Fitting a minibinder to a phage protein of the QLRG family

How do you cover an oily patch of protein when polar and charged groups lie all around it? Nonpolar side chains gain from leaving water, while polar ones need a partner to replace the water they lose. That is the problem posed by our target, a putative DNA packaging protein of the bacteriophage QLRG family.

Here is the target: MVVTLEEAKLYLRVDGDEDDTLIANFINAAQELCEGILRYPLSEFIVIPEAVKQSMLYAIANLYEQRENMDMKSVIDVMTRLLFAYRKDGW

And here is our starting minibinder, 73 residues long: SEERLERIRRRAEEVLDFFEENREDPEAAEAYRRLRSFREIFEANPGNERAVRLFEFALEGFILRAERIRARQ

Here is the predicted structure of the unmutated complex.
């Protein structure tokens, strides 16, 4: 698992369990976006690079904080910069 | 806003149609099922900004996946 529920909760500074289902949904959505940017599934990594983990945590935090002003293009731009070295060969 | 929600619905439907049209591709078939699952969460909670934003994030990922599938045809 690239980002566990426990890791996400630690990053978000969440102590209780009442948001567990919500945060799990954030992890799943972040993974879909990350794989979309990379153009291959995260299961292809033997060891998940720290940059990949950080891109997911960035997306999860964006979802959790409910920042109404953050547009999707900006989120994708940040994630793309973090993931640049890991995109498919020749790209 | 209602315009934003309708835009999200329209984009999602276009992507679902693409995956369904390409269901012989296992990646498209799986993506169809997963995107529908995210849409169910979104439609159950249309007034919840966090749920709407969750769908927006997931949908962008599925759009990129659809582009990759289309490019290899």
């Amino acid at each position: 698992m690239v980002v566990t529920l426990e890791e996400a909760k630690l990053y978000l500074r969440v102590d209780g369990d009442e948001d567990d289902t919500l945060i799990a949904n954030f992890i799943n959505a972040a993974q879909e976006l990350c794989e979309g940017i990379l153009r291959y599934p995260l299961s292809e990594f033997i060891v998940i690079p720290e940059a990949v983990k950080q891109s997911m945590l960035y997306a999860i935090a964006n979802l959790y904080e409910q920042r109404e002003n953050m547009d999707m293009k900006s989120v994708i731009d940040v994630m793309t910069r973090l993931l640049f070295a890991y995109r498919k060969d020749g790209w | 806003s209602e315009e934003r929600l309708e835009r999200i619905r329209r984009r999602a439907e276009e992507v679902l149609d693409f995956f369904e049209e390409n269901r012989e591709d296992p990646e498209a078939a799986e993506a169809y099922r997963r995107l529908r699952s995210f849409r169910e969460i979104f439609e159950a909670n249309p007034g919840n900004e966090r749920a709407v934003r969750l769908f927006e994030f997931a949908l962008e990922g599925f759009i990129l996946r659809a582009e990759r599938i289309r490019a290899r045809q």

The binder lays its third helix across the target's helices and neighboring loops, with further contacts from its second helix. In each round, a script makes a mutation in the best design so far, which we call the working design. All structures here are modeled, and the effects on binding are estimates that no experiment has tested.

1. We begin with F to N at position 57, in the binder's third helix. The computed result is much weaker binding. F57 rests against the target's A59, N62, L63, M72 and V75, a mostly nonpolar group, whereas the variant has no reliable bound arrangement. A small polar amide is probably a poor substitute in such oily surroundings, and F57 stays.

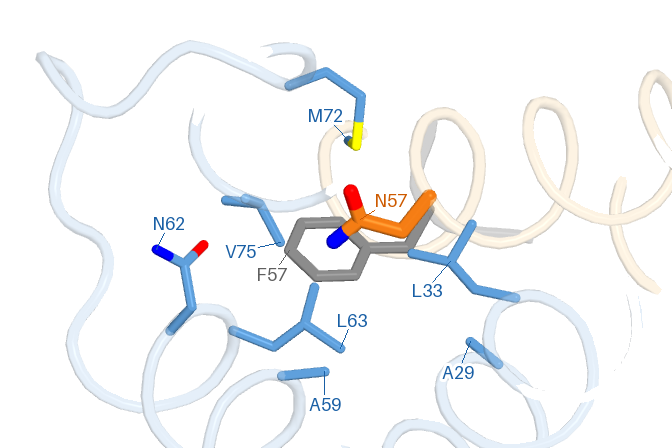
F to N at 57, overlaid on the earlier pose near target A59, L63 and M72, with the old side chain gray, the new one orange and target residues blue. Dashes in these pictures mark polar contacts in a single prediction; the discussion ignores those that don't recur across predictions.

2. Carrying L to H at position 64, also in the third helix, the binder is predicted to hold the target far more weakly than the working design does. L64 lies against the target's G36 and I37; with histidine, the binder's placement becomes uncertain. Glycine leaves the target helix exposed, and leucine plausibly covers that spot better than a polar ring. We keep L64.

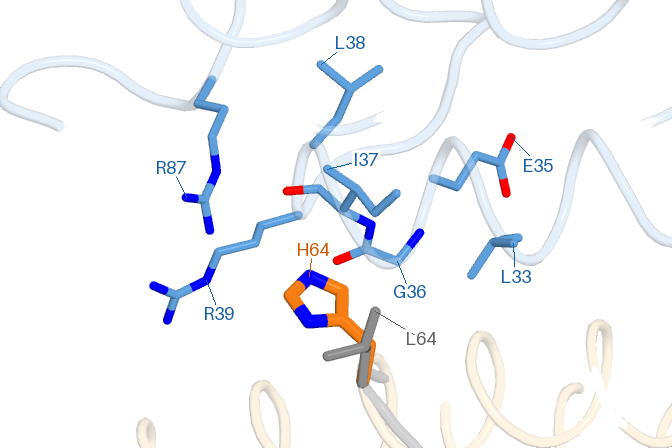
L to H at 64, overlaid on the earlier pose near target G36 and I37.

3. Once F to M at position 57 is introduced, the modeled interaction strengthens greatly. Methionine keeps the ring's contacts with target A59, L63 and M72, gives up N62 and V75, and reaches A29, A30 and L33. Binder R50 also gains packing against target Y64. A flexible nonpolar chain seems to settle between the target's helices better than a rigid ring, and this becomes the working design.

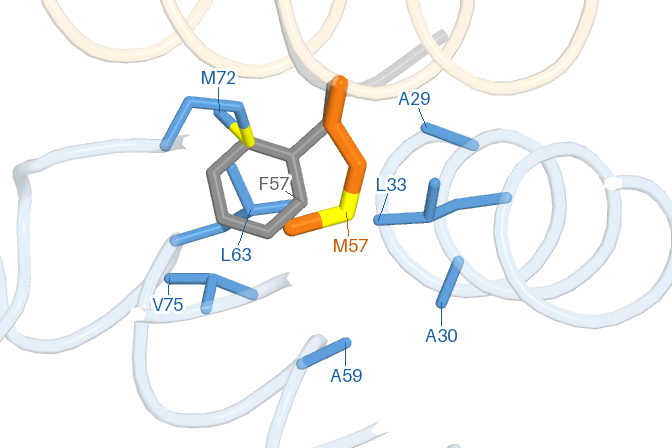
F to M at 57, among target A29, A30, L33, A59, L63 and M72.

4. For A to Y at position 51, the computation gives much weaker binding. This third-helix alanine makes no consistent contact with the target, yet tyrosine leaves the binder without a convincing placement. Lost contacts cannot explain that; perhaps there is simply no room for a large ring. A51 stays.

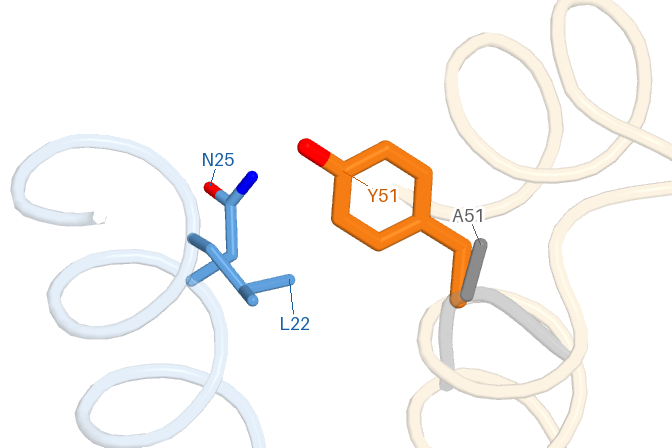
A to Y at 51, overlaid on the earlier pose near target L22 and N25.

5. With R to Q at position 50, the binder's predicted interaction is far weaker than the working design's. R50, early in the third helix, touches target F26, Y64 and Q66 and donates a hydrogen bond to the Y64 backbone. The variant yields no dependable complex. Glutamine can donate hydrogen bonds too, but may lack the reach or charge, so we keep arginine.

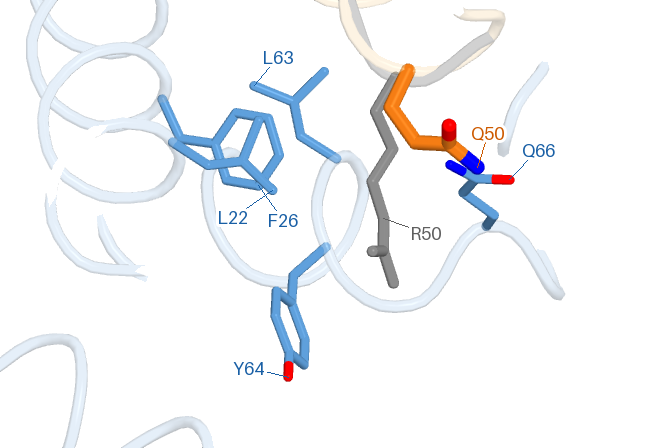
R to Q at 50, overlaid on the earlier pose near target F26, Y64 and Q66.

6. When we introduce F to S at position 62, the modeled interaction weakens sharply. From the third helix, F62 leans on the target's E32, and with serine no trustworthy binding mode emerges. Remember that glutamate has methylene groups as well as a charge. A ring can cover those, and serine is probably too small to do so. F62 stays.

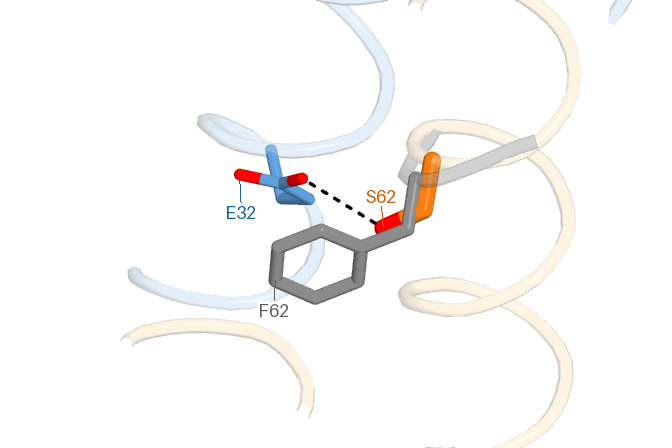
F to S at 62, beside target E32.

7. Now R to N at position 34, in the second helix: computed binding is much weaker. R34 forms a salt bridge with target E32, while the asparagine variant cannot be placed with confidence. Short and neutral, asparagine cannot supply that charge pairing, which likely explains the loss. We retain R34.

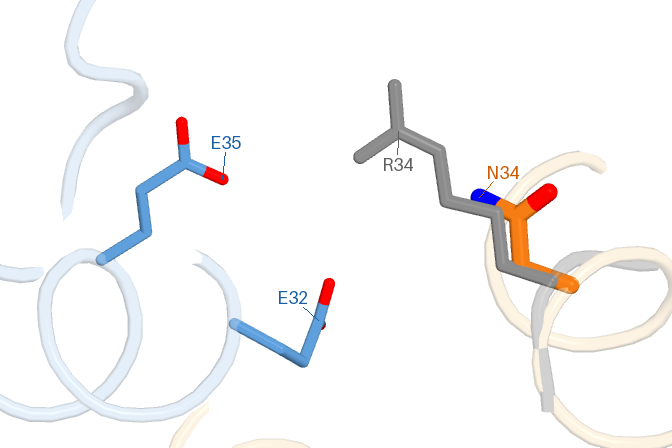
R to N at 34, overlaid on the earlier pose near target E32 and E35.

8. Carrying R to M at position 50, the binder is expected to bind far less well than the working design. Its position on the target becomes unclear. Methionine offers a long chain for target F26 and Y64, but cannot make arginine's hydrogen bond to the Y64 backbone. Taken with glutamine, this suggests that both length and the charged, hydrogen-bonding tip matter. R50 stays.

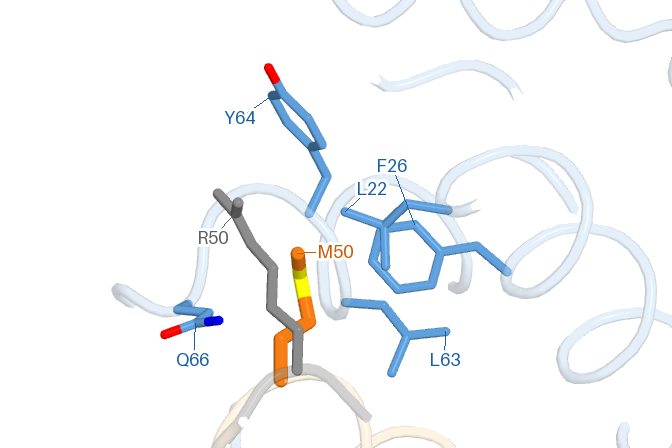
R to M at 50, overlaid on the earlier pose near target F26, Y64 and Q66.

9. Once M to I at position 57 is made, the predicted interaction weakens greatly. Methionine spans from target A29 and L33 across to L63 and M72; isoleucine gives no well-defined complex. Being nonpolar is evidently not enough. Isoleucine is shorter and branches next to the backbone, which may keep it from threading into the same space. We keep M57.

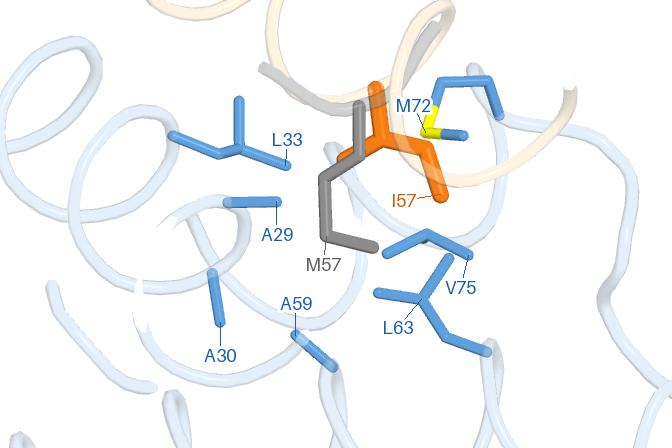
M to I at 57, overlaid on the earlier pose among target A29, L33, L63 and M72.

10. For R to M at position 53, in the third helix, computed binding is essentially unaltered. R53 touches target M70 and hydrogen bonds to its backbone. Methionine loses that bond but lies against L63, Q66 and M70, while binder R65 loses its salt bridge to target E35. The added packing may offset the polar losses, and the working design keeps R53.

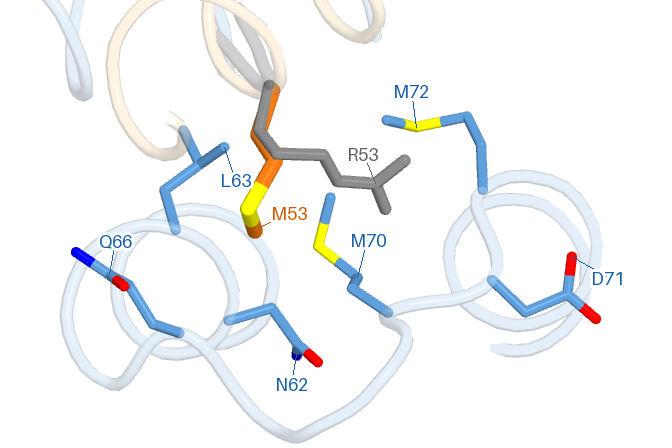
R to M at 53, near target L63, Q66 and M70.

11. With A to E at position 58, the binder forms a much weaker modeled interaction than the working design. This third-helix alanine sits against target A29, which glutamate only grazes. Binder F38 also loses target N28 and A29, and binder L54 loses A29. The larger, charged side chain appears to pry open a close fit, so A58 stays.

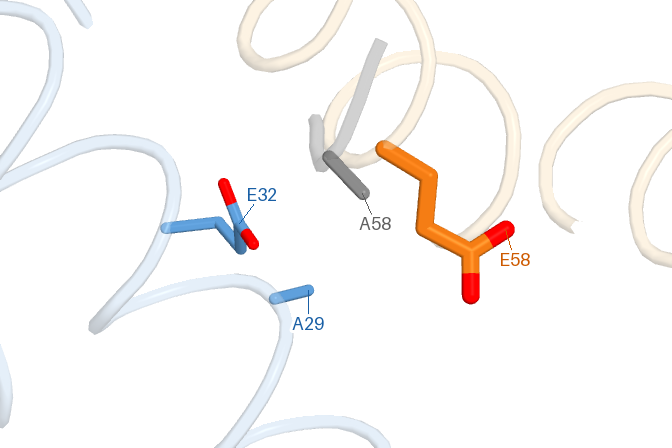
A to E at 58, near target A29 and E32.

12. Introduce R to N at position 53, and the predicted interaction strengthens. Asparagine still touches target M70, but the hydrogen bond moves from the backbone of M70 to that of R67. Binder E49 now meets target R67 and E68, while binder R50 leaves Q66 and approaches the like-charged R67. The short amide may suit this loop well enough to outweigh that repulsion. N53 joins M57 in the working design.

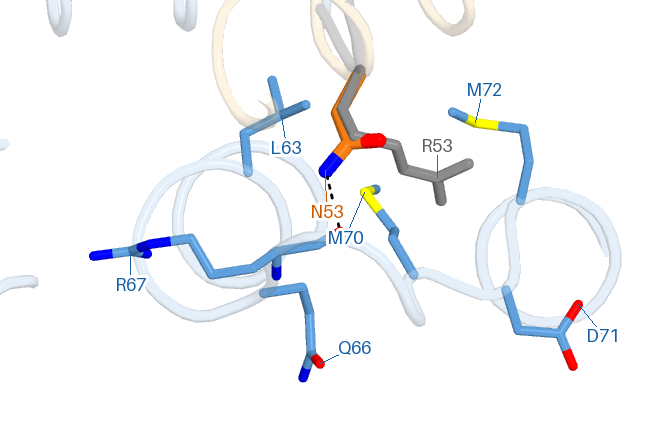
R to N at 53, near target R67 and M70.

13. For F to K at position 62, we compute weaker binding. Lysine keeps the contact with target E32 and even adds a salt bridge to it, but binder L54 loses target L63. Since E32 already pairs with binder R34 and R65, another positive charge may not repay the loss of the ring. We keep F62.

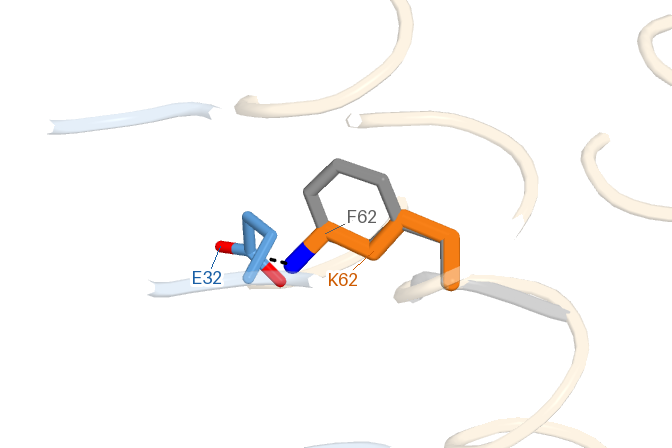
F to K at 62, beside target E32.

14. Carrying F to H at position 62, the binder falls far below the working design in predicted affinity. Histidine touches target F84 instead of E32. Binder L54 loses target L63, and binder R68 loses its hydrogen bond to the target's R39 backbone, suggesting a shifted binder. Alongside serine and lysine, this points to a preference for a large nonpolar ring, and F62 stays.

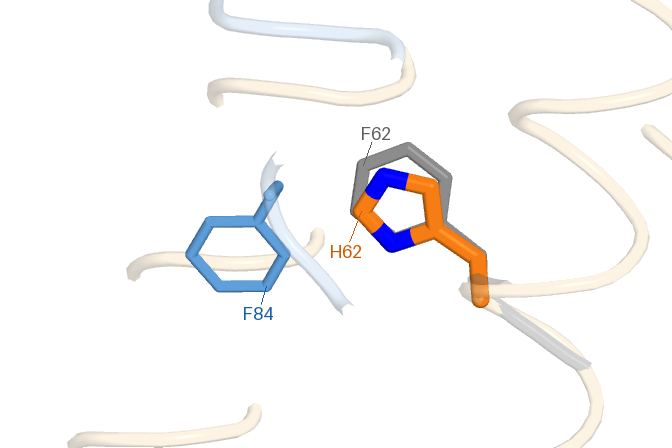
F to H at 62, near target F84, with the old binder overlaid on the new pose.

15. Once E to Y at position 60 is introduced, the modeled interaction persists about unchanged. E60, in the third helix, touches target I76. Tyrosine keeps that contact and adds M72, and binder R50 picks up target L22. Why the extra contacts bring no clear gain is not evident, and the working design keeps E60.

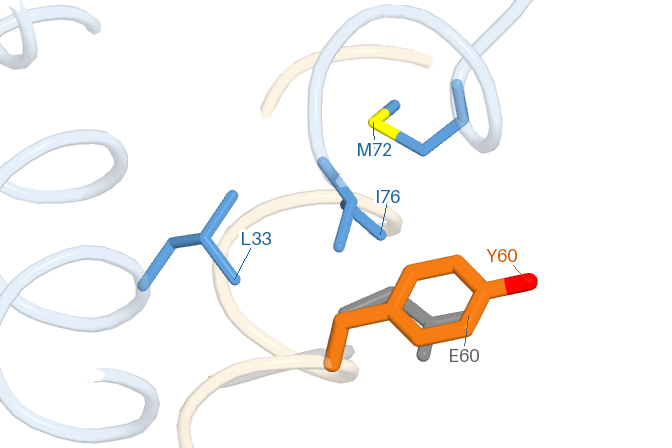
E to Y at 60, near target M72 and I76.

16. The computed effect of G to E at position 61 is much weaker binding. This third-helix glycine just brushes target E32, L33 and G36, and the variant finds no secure place on the target. Glutamate probably crowds the facing helix while bringing negative charge toward E32. We keep G61.

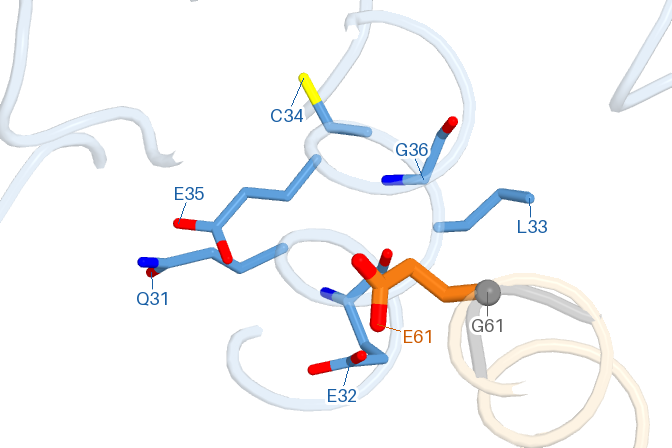
G to E at 61, overlaid on the earlier pose near target E32, L33 and G36.

17. With R to H at position 34, the binder's expected hold is far weaker than the working design's. The salt bridge to target E32 dwindles to a glancing contact, although binder F38 now reaches E32. Like asparagine, histidine is shorter than arginine, and it is mostly uncharged, so both results argue for a long, positive side chain. R34 stays.

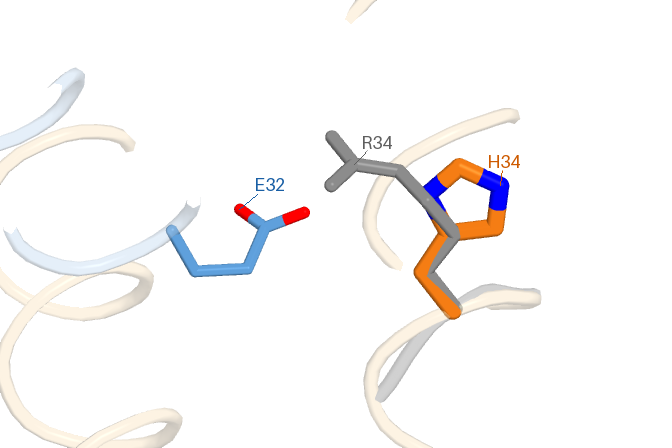
R to H at 34, beside target E32.

18. When N to T at position 53 goes in, the predicted interaction weakens. Threonine touches target L63 and M70 but lacks asparagine's hydrogen bond to the R67 backbone. Binder R50 loses R67 too, and target M72 trades binder E56 for E60. Threonine's hydroxyl may not reach the loop as the amide does, and we keep N53.

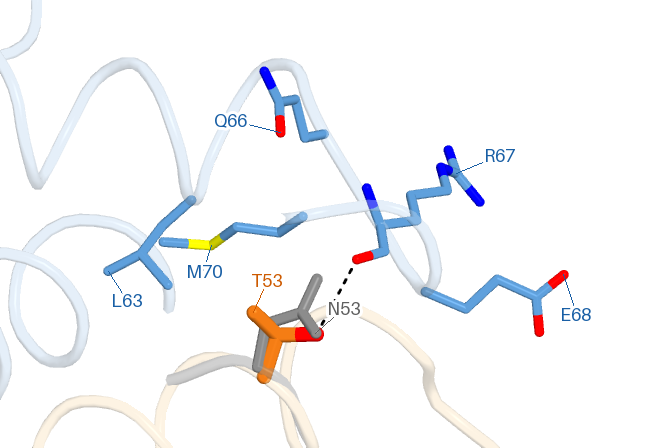
N to T at 53, near target L63, R67 and M70.

19. For R to F at position 65, computed binding is much weaker. From the third helix, R65 forms salt bridges with target E32 and E35; phenylalanine makes no lasting target contact. Binder M57 also loses target A30, though R50 gains target L22. Removing a partner for those acidic residues is the likely cost, and R65 stays.

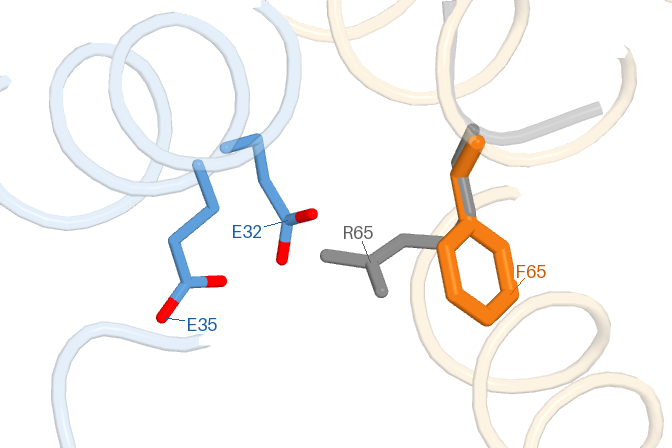
R to F at 65, near target E32 and E35.

The best design overall carries F to M at position 57 and R to N at position 53. It is predicted to bind far better than the start, with a confidently modeled interface.

Here is its sequence: SEERLERIRRRAEEVLDFFEENREDPEAAEAYRRLRSFREIFEANPGNERAVNLFEMALEGFILRAERIRARQ

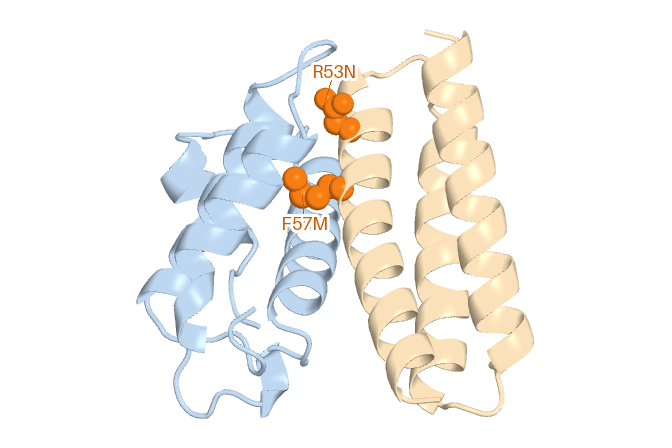
The final complex, with the target pale blue, the binder pale orange, and the changed side chains M57 and N53 as orange spheres.

So what does this target want from a binder? For its nonpolar surface, the predictions favor flexible methionine at binder position 57, ahead of phenylalanine, isoleucine or asparagine, and leucine at 64. Around the target's acidic E32 and E35, they favor arginines at 34 and 65, with phenylalanine at 62. Toward the target's Y64 and the following loop, they favor side chains that hydrogen bond to backbone: a long arginine at 50 and a short asparagine at 53.

Position 60 appears more forgiving, accepting glutamate or tyrosine. The predictions argue against adding bulk at binder A51, or bulk and negative charge at A58 and G61, and against trading the arginines at 34, 50 and 65 for neutral residues. They also favor judging the whole interface, because a new contact, even a salt bridge, need not improve predicted binding.